# Designing an antibody Fv against a group II intron maturase

The target is the group II intron reverse transcriptase/maturase of Clostridioides difficile.

Target sequence: MSIPFKDKIEKFLFSNGIVKQRSDNGKLEPIHRPQLLNRTDLEIVTIYNAELRGICNYYGLASNFNKLIYFNYLMEYSCLKTLAGKHRSKVSKIRAMYKDGTG

Starting Fv, with heavy (HC) and light (LC) chains each numbered sequentially: VH: QVQLVESGPALVKPTQTLTLTCSFSGFSLDYIFYGVSWIRQPPGKALEWLALIEEFDDKDYSSSLKTRLTISKDTSKSQVVLTMTNMDPVDTATYYCARADGLSPRSDGYAKLWGRGTLVTVSS VL: QPVLTQPPSASGTPGQRVTISCSGSSSSISYNDASWYQQVPGTAPKLLIYGKNSRPSGVPDRFSGSKSATSASLAISGLQSEDEADYYCAAWDYSDDVQYVFGGGTKLTVL

Modelled complex:
């Protein structure tokens, strides 16, 4: 029996400081993770990728594919905000750096 | 039926601050792939991009105008507001708001749905 | 120097194929696909092409886009009199701040 994707994924996101809940509509907003700001860019990206792989392997893809797309979106955006915070930059400039590399 | 409508038309004097409101319906800025942008066009001239605001309040501005521009949103009112300070006669143009589509962590998007535009005239 | 350069005008006769060029740079078109917009005089612009060669619903397949190195092209096949309009390319540019830029526009005349 699969574990409810929403409950388990949201617990992971909140407990790791990846999202906050918006006060105006209750939706999840990706945020930067201050605990990662002293890491190298490669370490930060590696941590996010390892977390994403771990969740995808644990739940599989069969019954919750659309929710995994949304989860991936929140993880990638949180990674961008974390890198932007580290570099005192903005998300759009960090996004441009990703276009220059493979990814 | 998706719609965006700019406030105005407006007549402002040089040095005054312009405030334009984009009111939209048929979609929500709660959707993670949408944003709102502002573009202007002086009479007989090319389109000039001004600003973009995304779902999570990330913003980009025209580099030449960024010190004069502020973009903000009020999701509860389905509105986006553009403020432009120190207006000059060369800023006379039709101003458009547009829904930006194709936004994602890896994509900056494009202007898919446009308002009808509003004329802003700056004269002494 | 404009970031995206288009010829100021182009022309063709009904039924012909016309191309409109858009010259960018390594900080713009090289990293991103260009978008194309049509503006019929007196109206708001309309998106024609986005992504590699994607068309919004309602845009006929005789409009197509392509990209090579730092340049993009809009092709219009089977030219019709209602295609007479201004055409703008646009792309994100990263040379200074991150910003969206339009080309100078091309006035297409259908003879």
């Amino acid at each position: 029996m699969s574990i409810p994707f929403k409950d388990k994924i949201e617990k992971f996101l909140f407990s790791n400081g990846i999202v906050k809940q918006r006060s105006d509509n209750g939706k999840l907003e990706p945020i930067h993770r201050p605990q990662l700001l002293n890491r190298t860019d490669l370490e930060i990206v590696t941590i996010y990728n390892a977390e994403l792989r771990g969740i995808c392997n644990y739940y599989g893809l069969a019954s919750n594919f659309n929710k995994l797309i949304y989860f991936n979106y929140l993880m990638e955006y949180s990674c961008l905000k974390t890198l932007a915070g580290k570099h005192r930059s903005k998300v759009s400039k960090i996004r441009a750096m990703y276009k220059d590399g493979t990814g | 039926q998706v719609q965006l409508v700019e406030s105005g038309p407006a007549l402002v004097k040089p040095t005054q601050t312009l405030t334009l409101t984009c009111s939209f319906s048929g979609f929500s800025l709660d959707y993670i792939f949408y944003g709102v942008s502002w573009i202007r066009q002086p009479p007989g001239k090319a389109l000039e991009w001004l600003a973009l605001i995304e779902e999570f309040d990330d913003k980009d501005y025209s580099s030449s105008l960024k010190t004069r521009l502020t973009i903000s949103k009020d999701t509860s009112k389905s509105q986006v507001v553009l403020t432009m300070t120190n207006m000059d006669p060369v800023d006379t143009a039709t101003y458009y708001c547009a829904r930006a589509d194709g936004l994602s962590p890896r994509s900056d998007g494009y202007a898919k749905l446009w308002g009808r535009g509003t004329l802003v005239t700056v004269s002494s | 120097q404009p970031v995206l350069t288009q010829p100021p005008s182009a022309s063709g006769t009904p039924g012909q194929r016309v191309t409109i060029s858009c010259s960018g740079s390594s900080s713009s078109i090289s990293y991103n696909d260009a978008s194309w917009y049509q503006q019929v005089p007196g109206t708001a612009p309309k998106l024609l092409i986005y992504g590699k060669n994607s068309r919004p619903s309602g845009v006929p397949d005789r409009f197509s886009g392509s990209k090579s190195a730092t340049s993009a092209s809009l092709a219009i096949s089977g030219l019709q009199s209602e295609d007479e309009a201004d055409y703008y390319c646009a792309a994100w540019d990263y040379s200074d701040d991150v910003q969206y830029v339009f080309g100078g526009g091309t006035k297409l005349t259908v003879l």

All structures and changes in binding described here are predictions, not measurements.

## Variant 1: HC R106N, LC D97N

Asparagine replaces HC R106, which forms a salt bridge with target E76, and LC D97, which grazes target K93. The model says these changes greatly weaken the interface. No reliable pose emerges, and the starting design is kept. Losing the charge pair is a plausible cause, since asparagine is short and neutral, but neither change is tested alone.

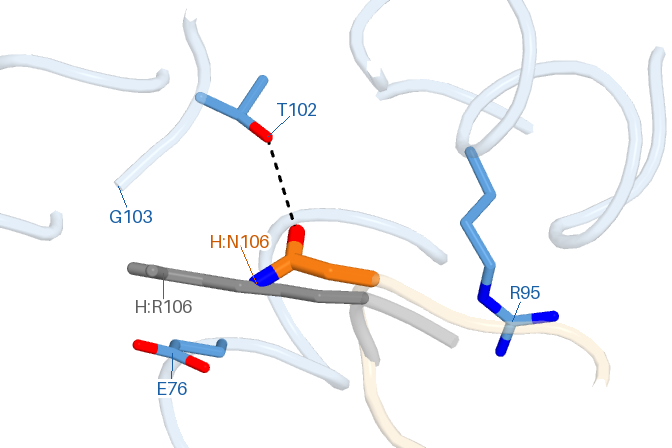
HC R106N near target E76 and R95, with the old side chain gray, the new one orange and target residues blue. Throughout, dashed lines are the polar contacts of just the one model drawn; a bond that most other predictions lack is treated as absent in the text.

## Variant 2: HC I32P, HC K112Q

HC I32 rests against target Y70 and Y73, and its backbone hydrogen-bonds to the latter; HC K112 has no steady contact. With proline and glutamine in their places, the variant is predicted to fall far short of the starting design. The Fv cannot be placed with confidence. Proline lacks an amide hydrogen and restricts the backbone, so it may distort CDR-H1 beside the tyrosines.

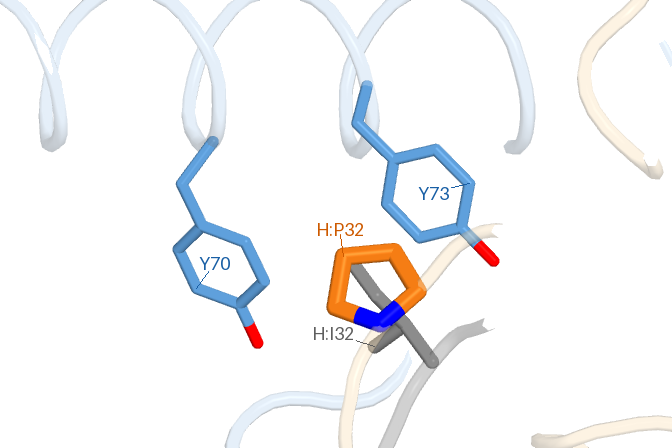
HC I32P beside target Y70 and Y73.

## Variant 3: LC Y31E, LC D97Q, LC V98Y

LC Y31 lies against target D100, LC D97 grazes target K93, and LC V98 sits on target S92 and K93. If the binder takes on all three changes, its engagement will likely be severely impaired, so none is kept. There is no trustworthy pose to inspect. The glutamate may repel target D100, or tyrosine may be too bulky for the valine's place.

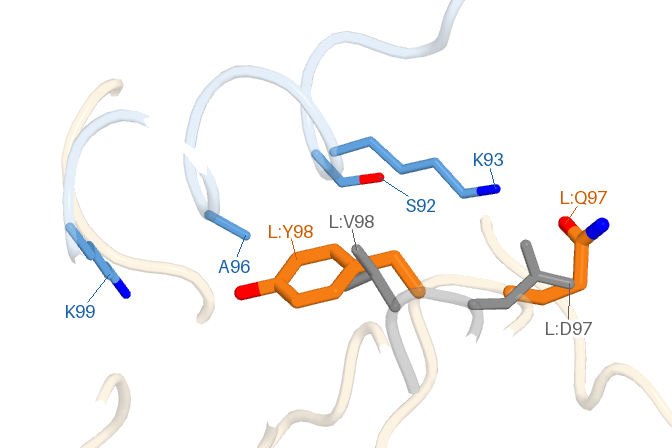
LC V98Y and LC D97Q with target S92, K93, A96 and K99.

## Variant 4: LC Y31H, LC D96G

LC Y31, against target D100, now becomes histidine, while LC D96, with no steady contact, becomes glycine. Per the model, the pair probably boosts affinity, making this the best design so far.

The histidine hydrogen-bonds to target D100 and the glycine brushes target K93. Target K90 gains a hydrogen bond to the HC K59 backbone but loses its salt bridge to HC D60, and HC I32 and HC D58 lose hydrogen bonds to target Y73 and Y77. A compact donor may suit the aspartate, or glycine may let CDR-L3 settle.

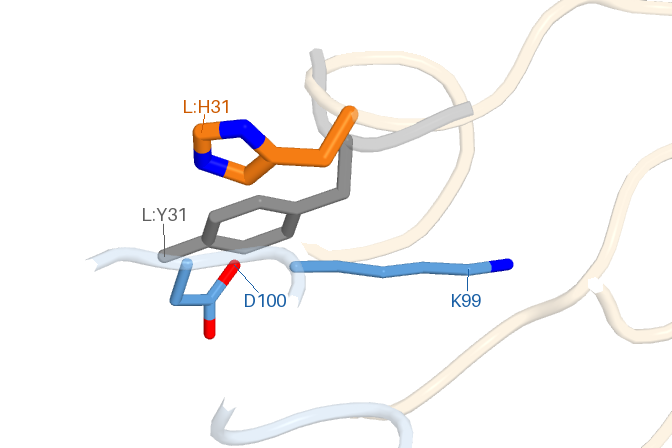
LC Y31H with target K99 and D100.

## Variant 5: HC D58G, HC D60G, HC D108Y

Three carboxylates are replaced. HC D58 pairs with target K81 and touches target V91, HC D60 hydrogen-bonds to target S92, and HC D108 pairs with target R95 and K99. Predicted binding decreases sharply, and variant 4 stays ahead. The model finds no convincing pose, plausibly because this basic surface needs acidic partners.

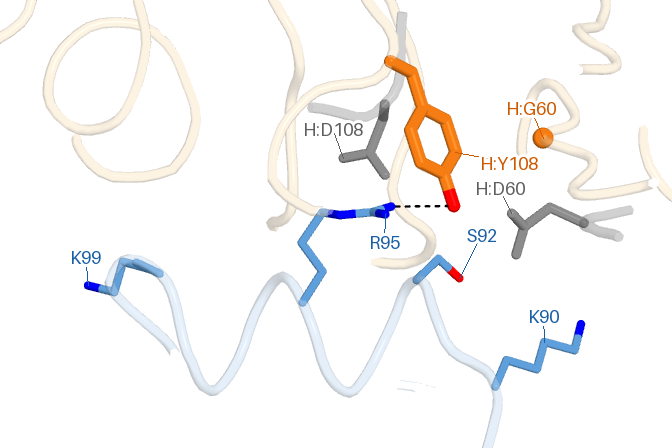
HC D108Y and HC D60G with target K90, S92, R95 and K99.

## Variant 6: HC F33G, HC G102Q, HC G109P

HC F33 leans on target Y73, while the CDR-H3 glycines HC G102 and HC G109 make no lasting contact. The result is improved predicted binding, and all three changes are carried forward.

The HC G33 backbone hydrogen-bonds to target Y73, HC Q102 grazes target R95, and HC P109 has no steady contact. HC E55 also bonds to target Y73, and HC D58 and HC D60 recover their links to target Y77 and K90, although target R95 loses its bonds to HC S104 and HC D108. Replacing two glycines may stiffen CDR-H3, and removing the ring may open room around the tyrosine; the credit cannot be divided.

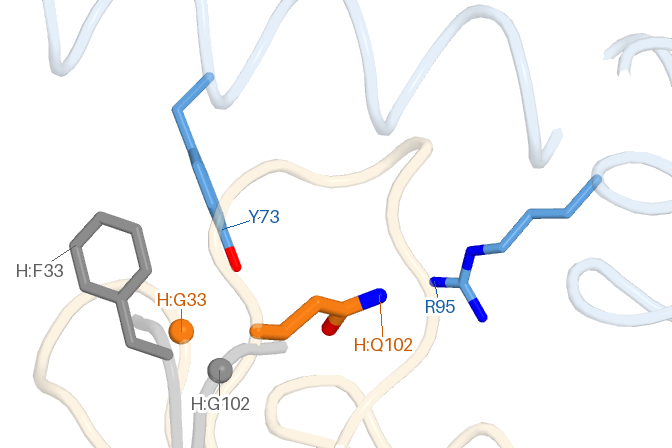
HC F33G and HC G102Q with target Y73 and R95.

## Variant 7: HC D58M, HC D60A

Two aspartates become nonpolar. HC D58 contacts target Y77, K81 and V91, and HC D60 contacts target K90 and S92, each forming a salt bridge with its lysine. The model gives a much weaker interface than in variant 6, which stands.

Methionine only skims target Y77 and V91, and alanine has no steady contact. A new salt bridge from HC D57 to target R22 does not compensate. Together with variant 5, this suggests that CDR-H2 needs at least one of these acids.

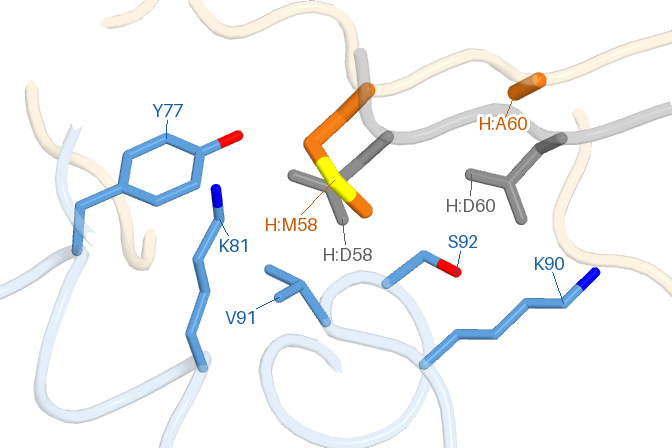
HC D58M and HC D60A with target Y77, K81, K90, V91 and S92.

## Variant 8: HC D60E, HC S107D, LC Y94D

HC D60 bonds to target K90 and S92, HC S107 brushes target R95, and LC Y94 rests on target A96. The variant is predicted to roughly match the best design so far and is not adopted.

Each new residue keeps its predecessor's partners. Glutamate preserves both the salt bridge and the hydrogen bond, suggesting that charge matters more than length at HC 60.

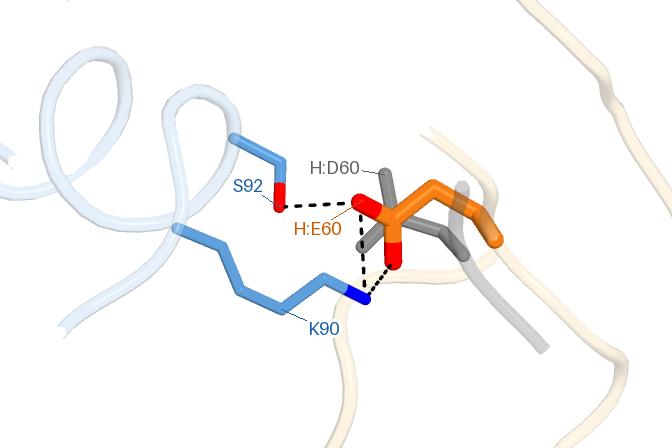
HC D60E with target K90 and S92.

## Variant 9: HC P105E, LC Y94R

HC P105 nestles among target Y73, E76 and Y77, with a backbone hydrogen bond to target R95; LC Y94 touches target A96. With glutamate and arginine in their places, engagement will likely be badly impaired, and both changes are dropped.

No dependable pose is found. Each new charge could meet a like one: the glutamate at target E76, the arginine around target K93 and R95.

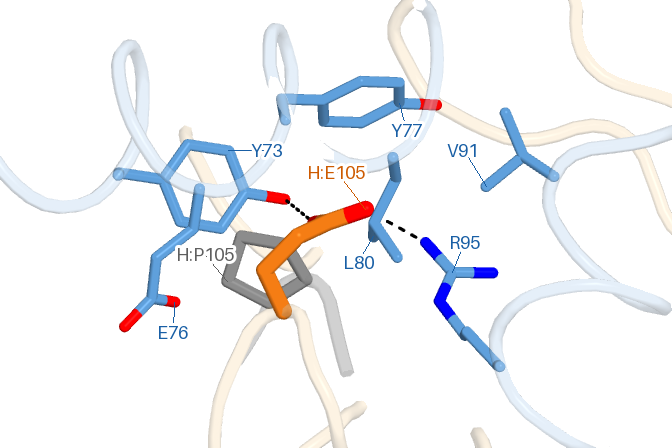
HC P105E among target Y73, E76, Y77 and R95.

## Variant 10: HC D58E

HC D58, which bonds to target Y77 and K81 and touches target V91, grows by one methylene group. Per the model, this probably leaves affinity about the same, and aspartate is retained.

The glutamate lies against target Y77 and V91 and hydrogen-bonds to the valine's backbone. The salt bridge to target K81 is gone, so other contacts can apparently stand in for it.

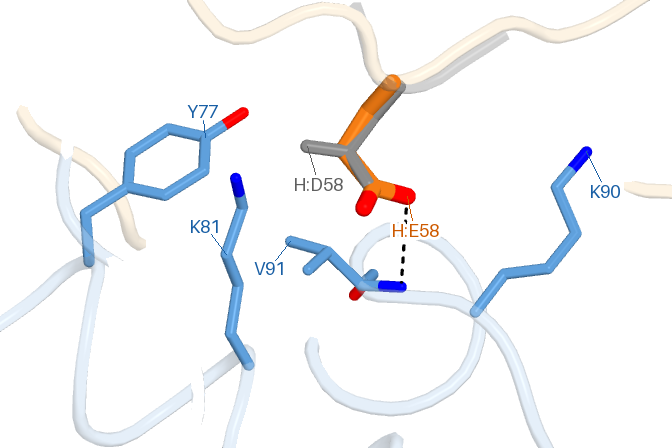
HC D58E with target Y77, K81, K90 and V91.

## Variant 11: HC P105L, HC D108E, LC H31R

HC P105 sits among target Y73, E76 and Y77, HC D108 pairs with target K99, and LC H31 by now has no steady contact. Computed binding decreases, so variant 6 remains the best design so far.

Leucine and glutamate keep the old contacts, and arginine adds a salt bridge to target D100 and a hydrogen bond to the target A96 backbone. The contacts do not explain the decline; losing proline's compact, rigid ring might.

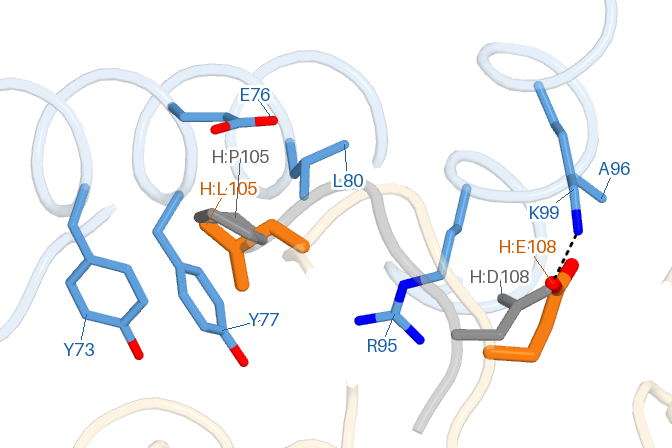
HC P105L and HC D108E with target Y73, E76, Y77, R95 and K99.

## Variant 12: HC G33N

HC G33, whose backbone hydrogen-bonds to target Y73, becomes asparagine. Predicted binding is essentially unaffected, and glycine stays.

The new side chain rests on the same tyrosine, while HC D30 loses its hydrogen bond to target N25. The position seems to tolerate a small side chain.

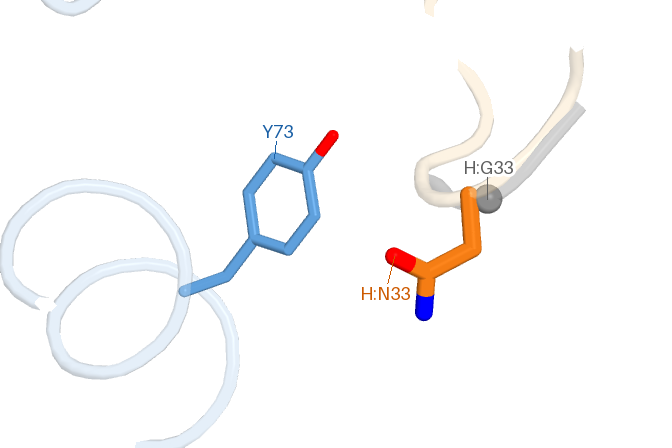
HC G33N beside target Y73.

## Variant 13: HC E54D

HC E54, which hydrogen-bonds to target Y77 and forms a salt bridge with target R95, is shortened to aspartate. The model says this strengthens the interface, and the change is carried forward.

Aspartate gives up the salt bridge but keeps the hydrogen bond and now packs against target Y77. HC D58 gains hydrogen bonds to the backbone of target V91 and S92, and HC F56 trades contacts with target Y73 and K81 for target L74. The shorter side chain probably lets CDR-H2 seat more closely.

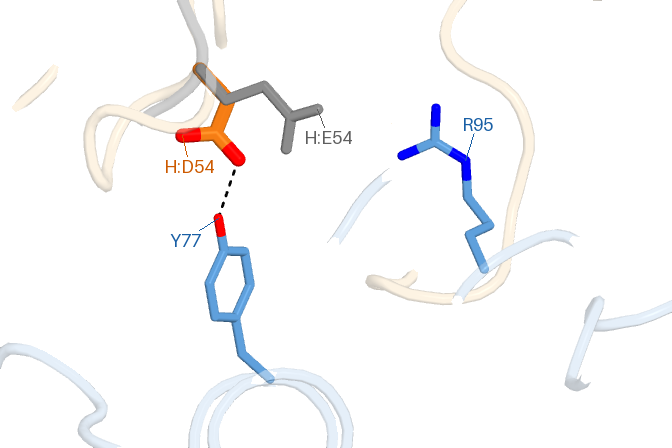
HC E54D with target Y77 and R95.

## Variant 14: HC P105Y

Tyrosine replaces HC P105, still lodged against target Y73, E76 and Y77. The variant is predicted to underperform the best design so far and is set aside.

Tyrosine keeps those neighbors and adds a backbone hydrogen bond to target E76. However, HC D30, HC F56 and HC Q102 lose contacts with target R22, L74 and Y73, respectively. As with leucine, a larger residue with a freer backbone may disturb the surrounding fit.

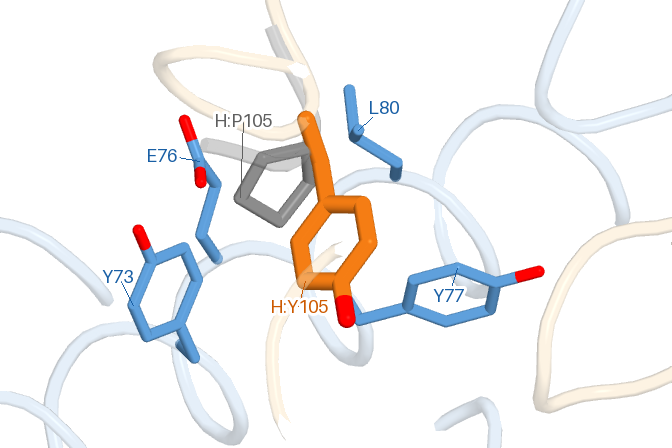
HC P105Y among target Y73, E76, Y77 and L80.

## Variant 15: HC P109E

HC P109, which now rests against target R95, becomes glutamate. Engagement will likely be greatly impaired, so proline is kept.

The glutamate does form a salt bridge with target R95, but HC D30 loses its own with target R22, HC D54 its packing on target Y77, and HC D58 its bond to the target V91 backbone. A flexible, charged residue here may shift the loops at a cost that one ion pair cannot repay.

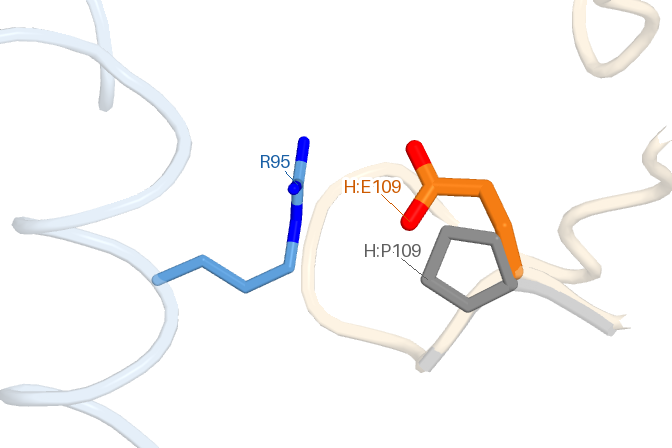
HC P109E beside target R95.

## The final design

Variant 13 is the best overall, with far better predicted binding than the start. It carries HC F33G, E54D, G102Q and G109P, together with LC Y31H and D96G.

Final sequence: VH: QVQLVESGPALVKPTQTLTLTCSFSGFSLDYIGYGVSWIRQPPGKALEWLALIDEFDDKDYSSSLKTRLTISKDTSKSQVVLTMTNMDPVDTATYYCARADQLSPRSDPYAKLWGRGTLVTVSS VL: QPVLTQPPSASGTPGQRVTISCSGSSSSISHNDASWYQQVPGTAPKLLIYGKNSRPSGVPDRFSGSKSATSASLAISGLQSEDEADYYCAAWDYSGDVQYVFGGGTKLTVL

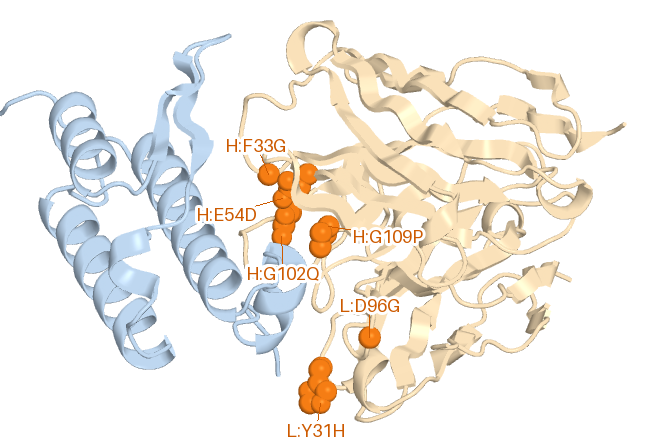
The final complex, with the target pale blue, the binder pale orange and side chains that differ from the start as orange spheres.

## What this target wants

The predictions favor nonpolar cover for the helix bearing target Y70, Y73, L74 and Y77, supplied by HC I32, HC F56 and a compact proline at HC 105. Beside target Y77, they prefer aspartate to glutamate at HC 54.

Around this core, they favor complementary polar groups: acids of either length at HC 58 and HC 60 facing target K90 to S92, HC D108 facing target K99, and HC R106 pairing with target E76 and D100. Proline suits HC 109 against target R95, while LC V98 covers target S92 and K93. HC 33 appears more forgiving.

The predictions argue against bulk at HC 105, glutamate at HC 109 and removing the acids at HC 58 and HC 60 together. Proline at HC 32, asparagine at HC 106 and tyrosine at LC 98 are suspect, though seen only alongside other changes. An added salt bridge is no guarantee of better predicted binding, and preserving the fit of the loops appears to matter more.